A phenylalanine on one strand of the target, a GDP-mannose pyrophosphatase from Gammaproteobacteria, marked the site: both helices, a loop and a strand of the starting 66-residue minibinder converged on its ring. All structures were computed, as was every judgment of whether a change strengthened, weakened or maintained binding.

Target sequence: MEIVRHPGGAGILAIDERDYVCLLRQYRYSVKDWIWEIPAGLIDRNEEPLNTAKRELREEAGLVAKEWKSLGFILPTPGFCNEKIFLYEARAIRFVGSNPEAEEQIEIHWLTLSEALDMAINNQIVDAKTIAILMRTNQVMT

Starting binder sequence: MDENLIEVLSEAMDEMKNASEERKKQIIKFLEELFSLENKDYRVRIRIIEKPKGKPPHVVITFEKQ

The two are predicted to dock like this:
Amino acid sequence: MEIVRHPGGAGILAIDERDYVCLLRQYRYSVKDWIWEIPAGLIDRNEEPLNTAKRELREEAGLVAKEWKSLGFILPTPGFCNEKIFLYEARAIRFVGSNPEAEEQIEIHWLTLSEALDMAINNQIVDAKTIAILMRTNQVMT
Amino acid sequence: MDENLIEVLSEAMDEMKNASEERKKQIIKFLEELFSLENKDYRVRIRIIEKPKGKPPHVVITFEKQ
Repeated sequence: MEIVRHPGGAGILAIDERDYVCLLRQYRYSVKDWIWEIPAGLIDRNEEPLNTAKRELREEAGLVAKEWKSLGFILPTPGFCNEKIFLYEARAIRFVGSNPEAEEQIEIHWLTLSEALDMAINNQIVDAKTIAILMRTNQVMT
Repeated sequence: MDENLIEVLSEAMDEMKNASEERKKQIIKFLEELFSLENKDYRVRIRIIEKPKGKPPHVVITFEKQ
């Protein structure tokens, strides 16, 4: 059995004091559809996963955060790929300005954590890392 | 100088739970102006996906490079 090597990634669930969360709507050519995803990106060479998470949150959502909590990692495709996606909860967030890399627009969505969880349960969110982080986050169920 | 735009957004979302349509439009315009100050190279558009009365709206922020 051959194993595909992958640098891995980091994903972030940014949660404010009122339990609103940040999701992105991104077009994925591999499935020809718009997918709900947390901000996330590939780990650069010699970059620690937490630093990847901070960089990607700023780049994709224009956010910084003072409080970070590891939620472990997931193995999306362990049958043939060693990819790990590290998951982080980010709190005490501030908007410092979005800087999208592409000419395409980015939709940043703010909604309650409760609604995001419902979307994952009802098959509206189908991205594995996004479902996993919603399941693992600090459960402020009100 | 030090207004936290995310806190302002969250407060606005809570206010919109029970706001009139006219008040919601005022809030959205206000938010667009605030976010534009932090992103001068982009056109910032804010729209909402309505929720039943008493629930905060789902807010969509779009940044389009000019």

That ring belonged to target Phe95. Beside it, the binder's second strand paired with the target strand carrying Ile108 and Trp110, while its first helix lay against target Arg18 and Tyr20. Each mutant of the binder was built on the running best and compared with it.

The mutant Glu11Gln/Tyr42Gln/Ile61Tyr was about as good a predicted binder as the starting design, which was kept. Tyr61 retained the backbone pairing with target Ile108 and added packing against target Ala61, Phe95, Ile108 and Trp110, and Gln42 formed hydrogen bonds to target Asn99 and Pro100. However, Gln11 gave up the salt bridge to target Arg18, and several contacts with target Tyr20 disappeared. Gains and losses may have cancelled.

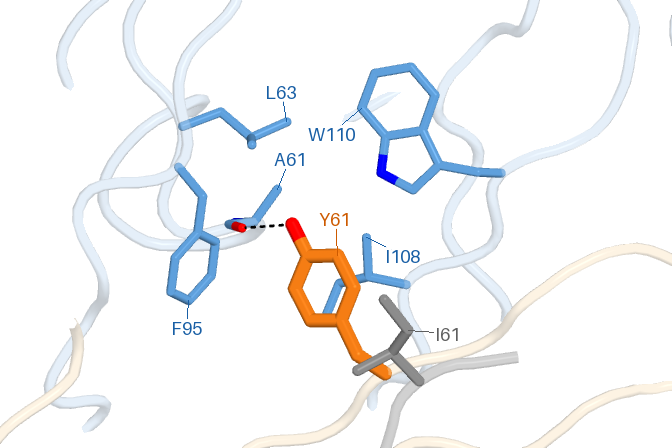
Ile61Tyr is shown with target Ala61, Phe95, Ile108 and Trp110, with the old side chain in gray, the new one in orange and target residues in blue. Each close-up shows one of several predicted models, with close polar atoms joined by dashes; the text follows the consensus of the predictions, so the two can differ.

Asn39Ser/Pro56Glu/Phe63Leu outperformed the starting design in silico and became the running best. Glu56 packed against target Tyr20 and Thr112 as the proline had, and added a hydrogen bond to Tyr20. Leu63 reached target Ile106 and Ile108 as well as Phe95, and the strand pairing lengthened through new backbone bonds from Leu63 to target Ile106 and from binder Lys65 to target Glu104. These additions plausibly outweighed the change at Ser39, which lost the asparagine's hydrogen bond to target Ser98 and only grazed Phe95.

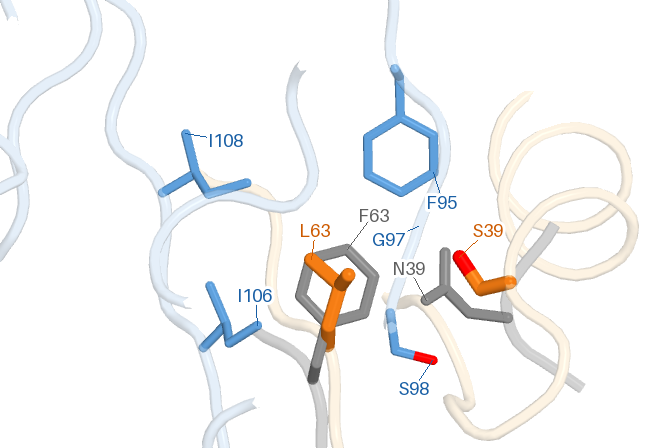
Phe63Leu and Asn39Ser are shown with target Phe95, Gly97, Ser98, Ile106 and Ile108.

With Ser10Gly/Glu64Lys, predicted binding was stronger, and both substitutions were carried forward. The contacts did not explain the gain: Gly10 lost the serine's packing and hydrogen bond with target Arg18, and Lys64, like the glutamate, only skimmed target Glu104 and Gln105. A positive charge may have been better suited to this acidic stretch of the target.

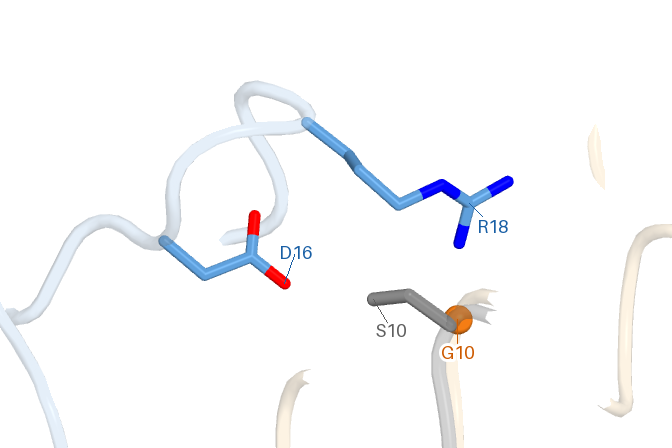
Ser10Gly is shown with target Asp16 and Arg18.

Leu5Val/Phe35Leu was a much poorer predicted binder and was discarded. Both substitutions shrank side chains that lay on target Phe95. Val5 still packed against the ring, but Leu35 hardly reached it, and binder Glu38 lost its contacts with target Phe95 and Val96. The result suggested that the ring needed bulky hydrophobic neighbors to cover it.

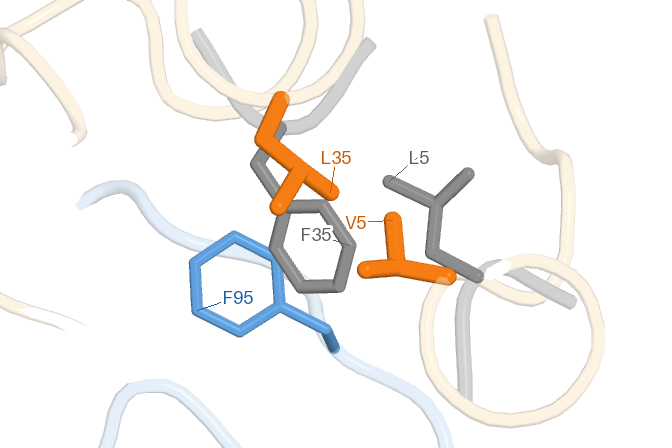
Leu5Val and Phe35Leu are shown with target Phe95.

Glu7Lys/Asp14Ser/Glu38Asn underperformed in silico and was not retained. Lys7 removed a negative charge from the vicinity of target Glu17, which should have eased repulsion. Ser14, however, could not sustain the salt bridge to target Arg18, and the shorter Asn38 kept contact with target Phe95 but not Val96. The lost ion pair was a plausible cause.

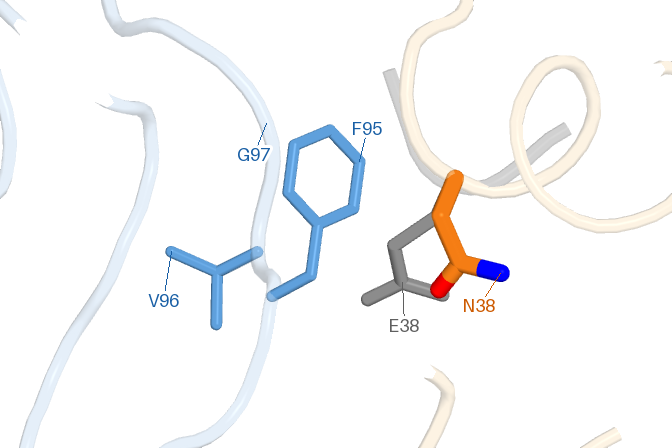
Glu38Asn is shown with target Phe95, Val96 and Gly97.

Met1Ser/Ser39Leu/Val60Ile was a better predicted binder and became the running best. Leu39 placed a hydrophobic side chain on target Phe95, which the serine had only grazed. The adjoining loop gained two hydrogen bonds, from the backbone of binder Lys40 to that of target Gly97 and from binder Asp41 to the backbone of target Asn99, suggesting that the leucine helped seat it. Ile60 packed against target Glu107 and His109 as the valine had, with one more carbon to bury, while position 1 made no lasting contact in either form.

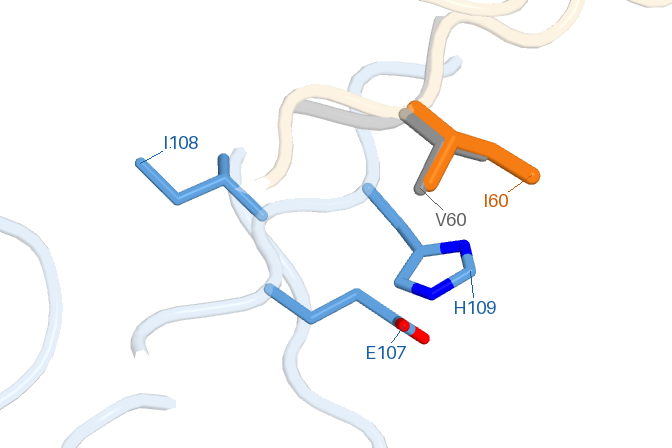
Val60Ile is shown with target Glu107, Ile108 and His109.

Predicted binding was weaker for Asp2Asn/Leu39Ser/Ile60Val, so the running best stood. Position 2 had no persistent target contact before or after, and the other substitutions were reversions. Ser39 withdrew from target Phe95, both loop hydrogen bonds were lost, and Val60 kept the same partners as the isoleucine. This pointed to Leu39, Ile60 or both as the source of the preceding gain.

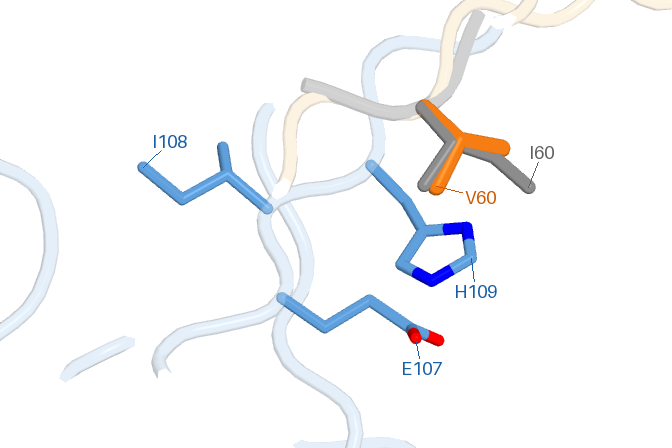
Ile60Val is shown with target Glu107, Ile108 and His109.

The pair Leu39Arg/Pro57Gly was predicted to be very harmful and was dropped. The complex could not be modelled reliably, so any explanation rested on the earlier structure. Arginine would have brought a long, charged side chain to the place where leucine covered target Phe95. Pro57 had only brushed target Tyr20, Trp110 and Leu111, but glycine may have loosened the loop entering the paired strand.

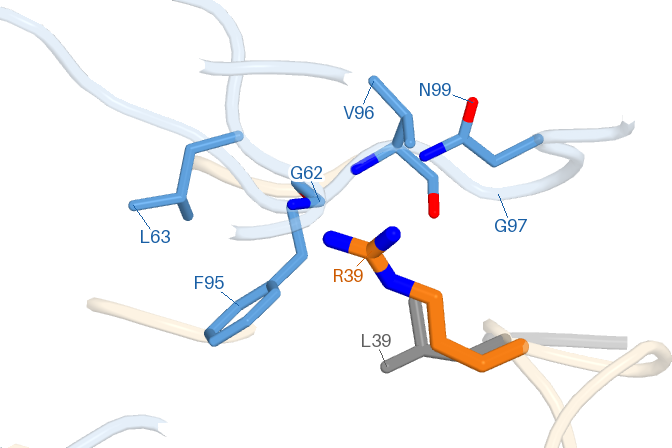
Leu39Arg, laid onto the earlier design's pose, is shown with target Gly62, Leu63, Phe95, Val96, Gly97 and Asn99.

Glu38Tyr/Ile61Val underperformed by a wide margin in silico and was rejected. Glu38 had lightly touched target Gly97, whereas Tyr38 found no stable partner. Val61 still paired with target Ile108 and packed against Phe95, though with less hydrophobic bulk. Both loop hydrogen bonds disappeared, as did the packing of binder Leu63 on target Ile106, so the damage seemed to extend beyond the substituted residues.

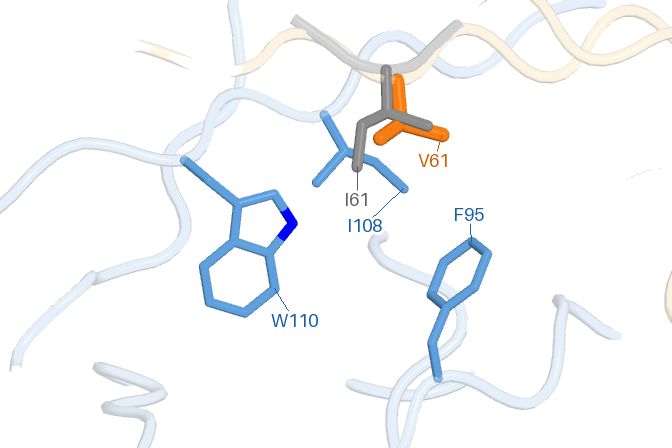
Ile61Val is shown with target Phe95, Ile108 and Trp110.

Leu37Glu/Glu38Ala/Ile60Val was a poorer predicted binder and was not adopted. Neither residue at position 37 engaged the target, Ala38 lost the light contact with target Gly97, and Val60 still lay on target Glu107 and His109. The clearest loss was again indirect, as binder Lys40 and Asp41 gave up their hydrogen bonds.

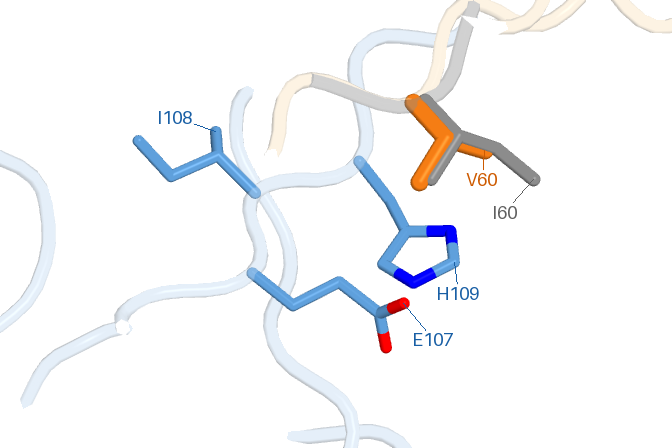
Ile60Val is shown with target Glu107, Ile108 and His109.

For Glu3Asn/Glu38Asp/Lys40Phe, predicted binding was far weaker, and the running best was unchanged. None of the new residues held a contact with the target. Position 3 had had none to lose, but Phe40 lacked the lysine's backbone bond to target Gly97, and binder Asp41 released target Asn99. Since a backbone bond needs no particular side chain, the aromatic ring or the shortened residue 38 may have shifted the loop.

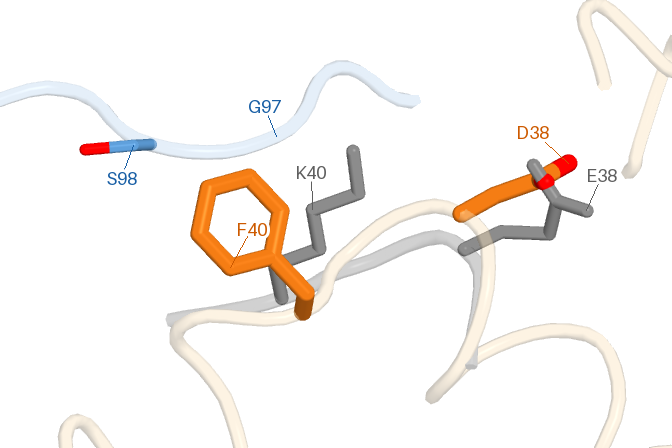
Lys40Phe and Glu38Asp are shown with target Gly97 and Ser98.

Glu38Ile/Asp41Lys/Val59Trp was predicted to be severely harmful and was set aside. No dependable binding pose emerged. Lysine could not have accepted a backbone hydrogen bond from target Asn99 as a carboxylate can, and tryptophan may have crowded the strand where Val59 paired with target Trp110. The effect of Ile38, near target Gly97 in the earlier structure, was unresolved.

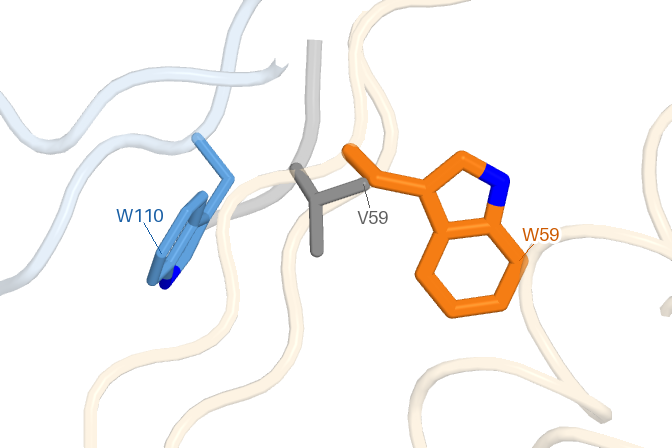
Val59Trp, laid onto the earlier design's pose, is shown with target Trp110.

Leu5Ala/Val59Ala/Leu63Tyr underperformed in silico and was not kept. Ala5 still touched target Phe95, Ala59 still paired with target Trp110, and Tyr63 kept its hold on target Ile106 while adding packing on Ile108. The alanines offered less hydrophobic surface, however, and both loop hydrogen bonds were lost, apparently outweighing the tyrosine's extra contact.

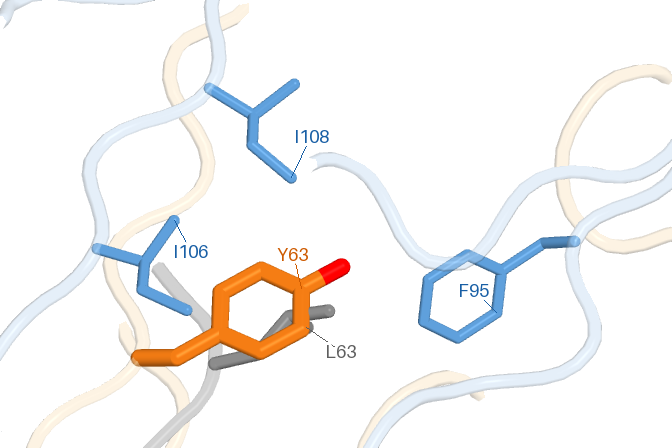
Leu63Tyr is shown with target Phe95, Ile106 and Ile108.

Glu38Ala/Ile60Val gave weaker predicted binding and was discarded. Ala38 made no lasting contact and Val60 stayed on target Glu107 and His109, while the loop hydrogen bonds and the packing of binder Leu63 on target Ile106 were lost. These two substitutions therefore sufficed for a predicted loss without Leu37Glu, although their separate effects remained unknown.

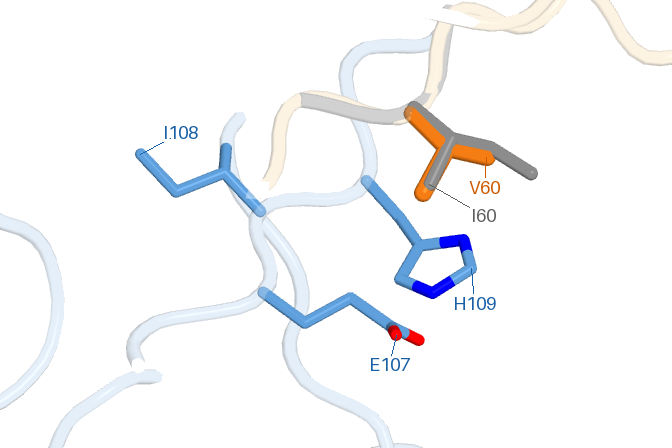
Ile60Val is shown with target Glu107, Ile108 and His109.

Glu38Tyr/Leu63Phe/Lys64Arg was a poorer predicted binder than the running best, which was retained. Here Tyr38 packed against target Phe95 and Val96, Phe63 added contacts with target Phe95 and Ile108, and Arg64 skimmed target Glu104 and Gln105 as the lysine had. Yet binder Ile61 left Phe95 and both loop hydrogen bonds vanished. The added rings may have displaced better-fitting contacts.

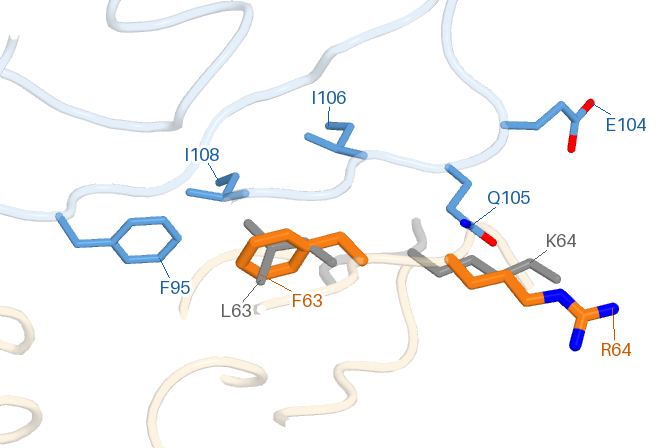
Leu63Phe and Lys64Arg are shown with target Phe95, Glu104, Gln105, Ile106 and Ile108.

The combination Glu11Arg/Asp14Ser/Asp41Ala was predicted to be harmful and was rejected. Ser14 lost the salt bridge to target Arg18, and Arg11 replaced an acid that had brushed that arginine with a potentially repulsive charge. Ala41 could not hydrogen-bond to target Asn99, and the bond from binder Lys40 to target Gly97 also went. Two polar anchors were thus removed together, and either could have accounted for the result.

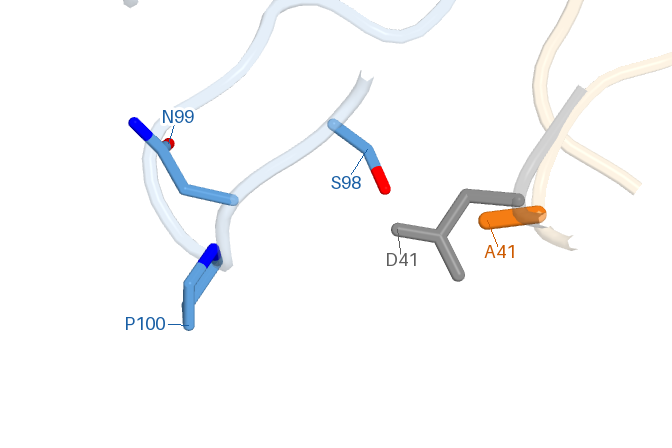
Asp41Ala is shown with target Ser98, Asn99 and Pro100.

The best design overall was the one reached with Met1Ser/Ser39Leu/Val60Ile. It differed from the start by Met1Ser, Ser10Gly, Asn39Leu, Pro56Glu, Val60Ile, Phe63Leu and Glu64Lys, and was a far better predicted binder, with a confidently modelled interface.

Final binder sequence: SDENLIEVLGEAMDEMKNASEERKKQIIKFLEELFSLELKDYRVRIRIIEKPKGKEPHVIITLKKQ

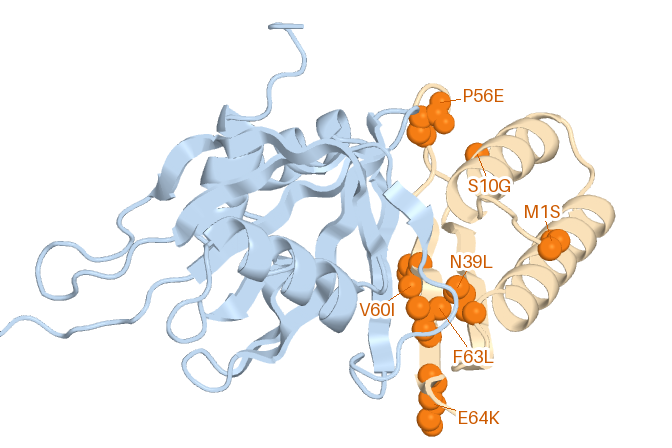
The whole final complex is shown with the target in pale blue, the binder in pale orange and the side chains that differ from the start as orange spheres.

Because substitutions always came in groups, individual preferences were inferred. The predictions favored hydrophobic cover for target Phe95 from binder Leu5, Ile6, Phe35, Leu39 and Ile61, together with backbone pairing from binder positions 59, 61, 63 and 65 to target Trp110, Ile108, Ile106 and Glu104. Medium-sized aliphatic side chains suited this strand, notably Ile60 and Leu63, although a mutant with tyrosine at 61 held level. The favored polar contacts were acids at binder positions 14, 41 and 56, facing target Arg18, Asn99 and Tyr20, and the backbone bond from binder Lys40 to target Gly97. Binder His58 on target His109 and binder Lys51 on target Glu115 completed the interface but were never varied.

The predictions disfavored mutants that shrank the side chains around target Phe95, put arginine at binder position 39, removed the acid at 14 or 41, or placed aromatic rings at 40, 59 or 63. Every mutant that replaced binder Glu38 also underperformed in silico, despite that residue's slight final contact with the target. Above all, extra packing elsewhere was not predicted to compensate when the binder's loop lost its hold on target Gly97 and Asn99.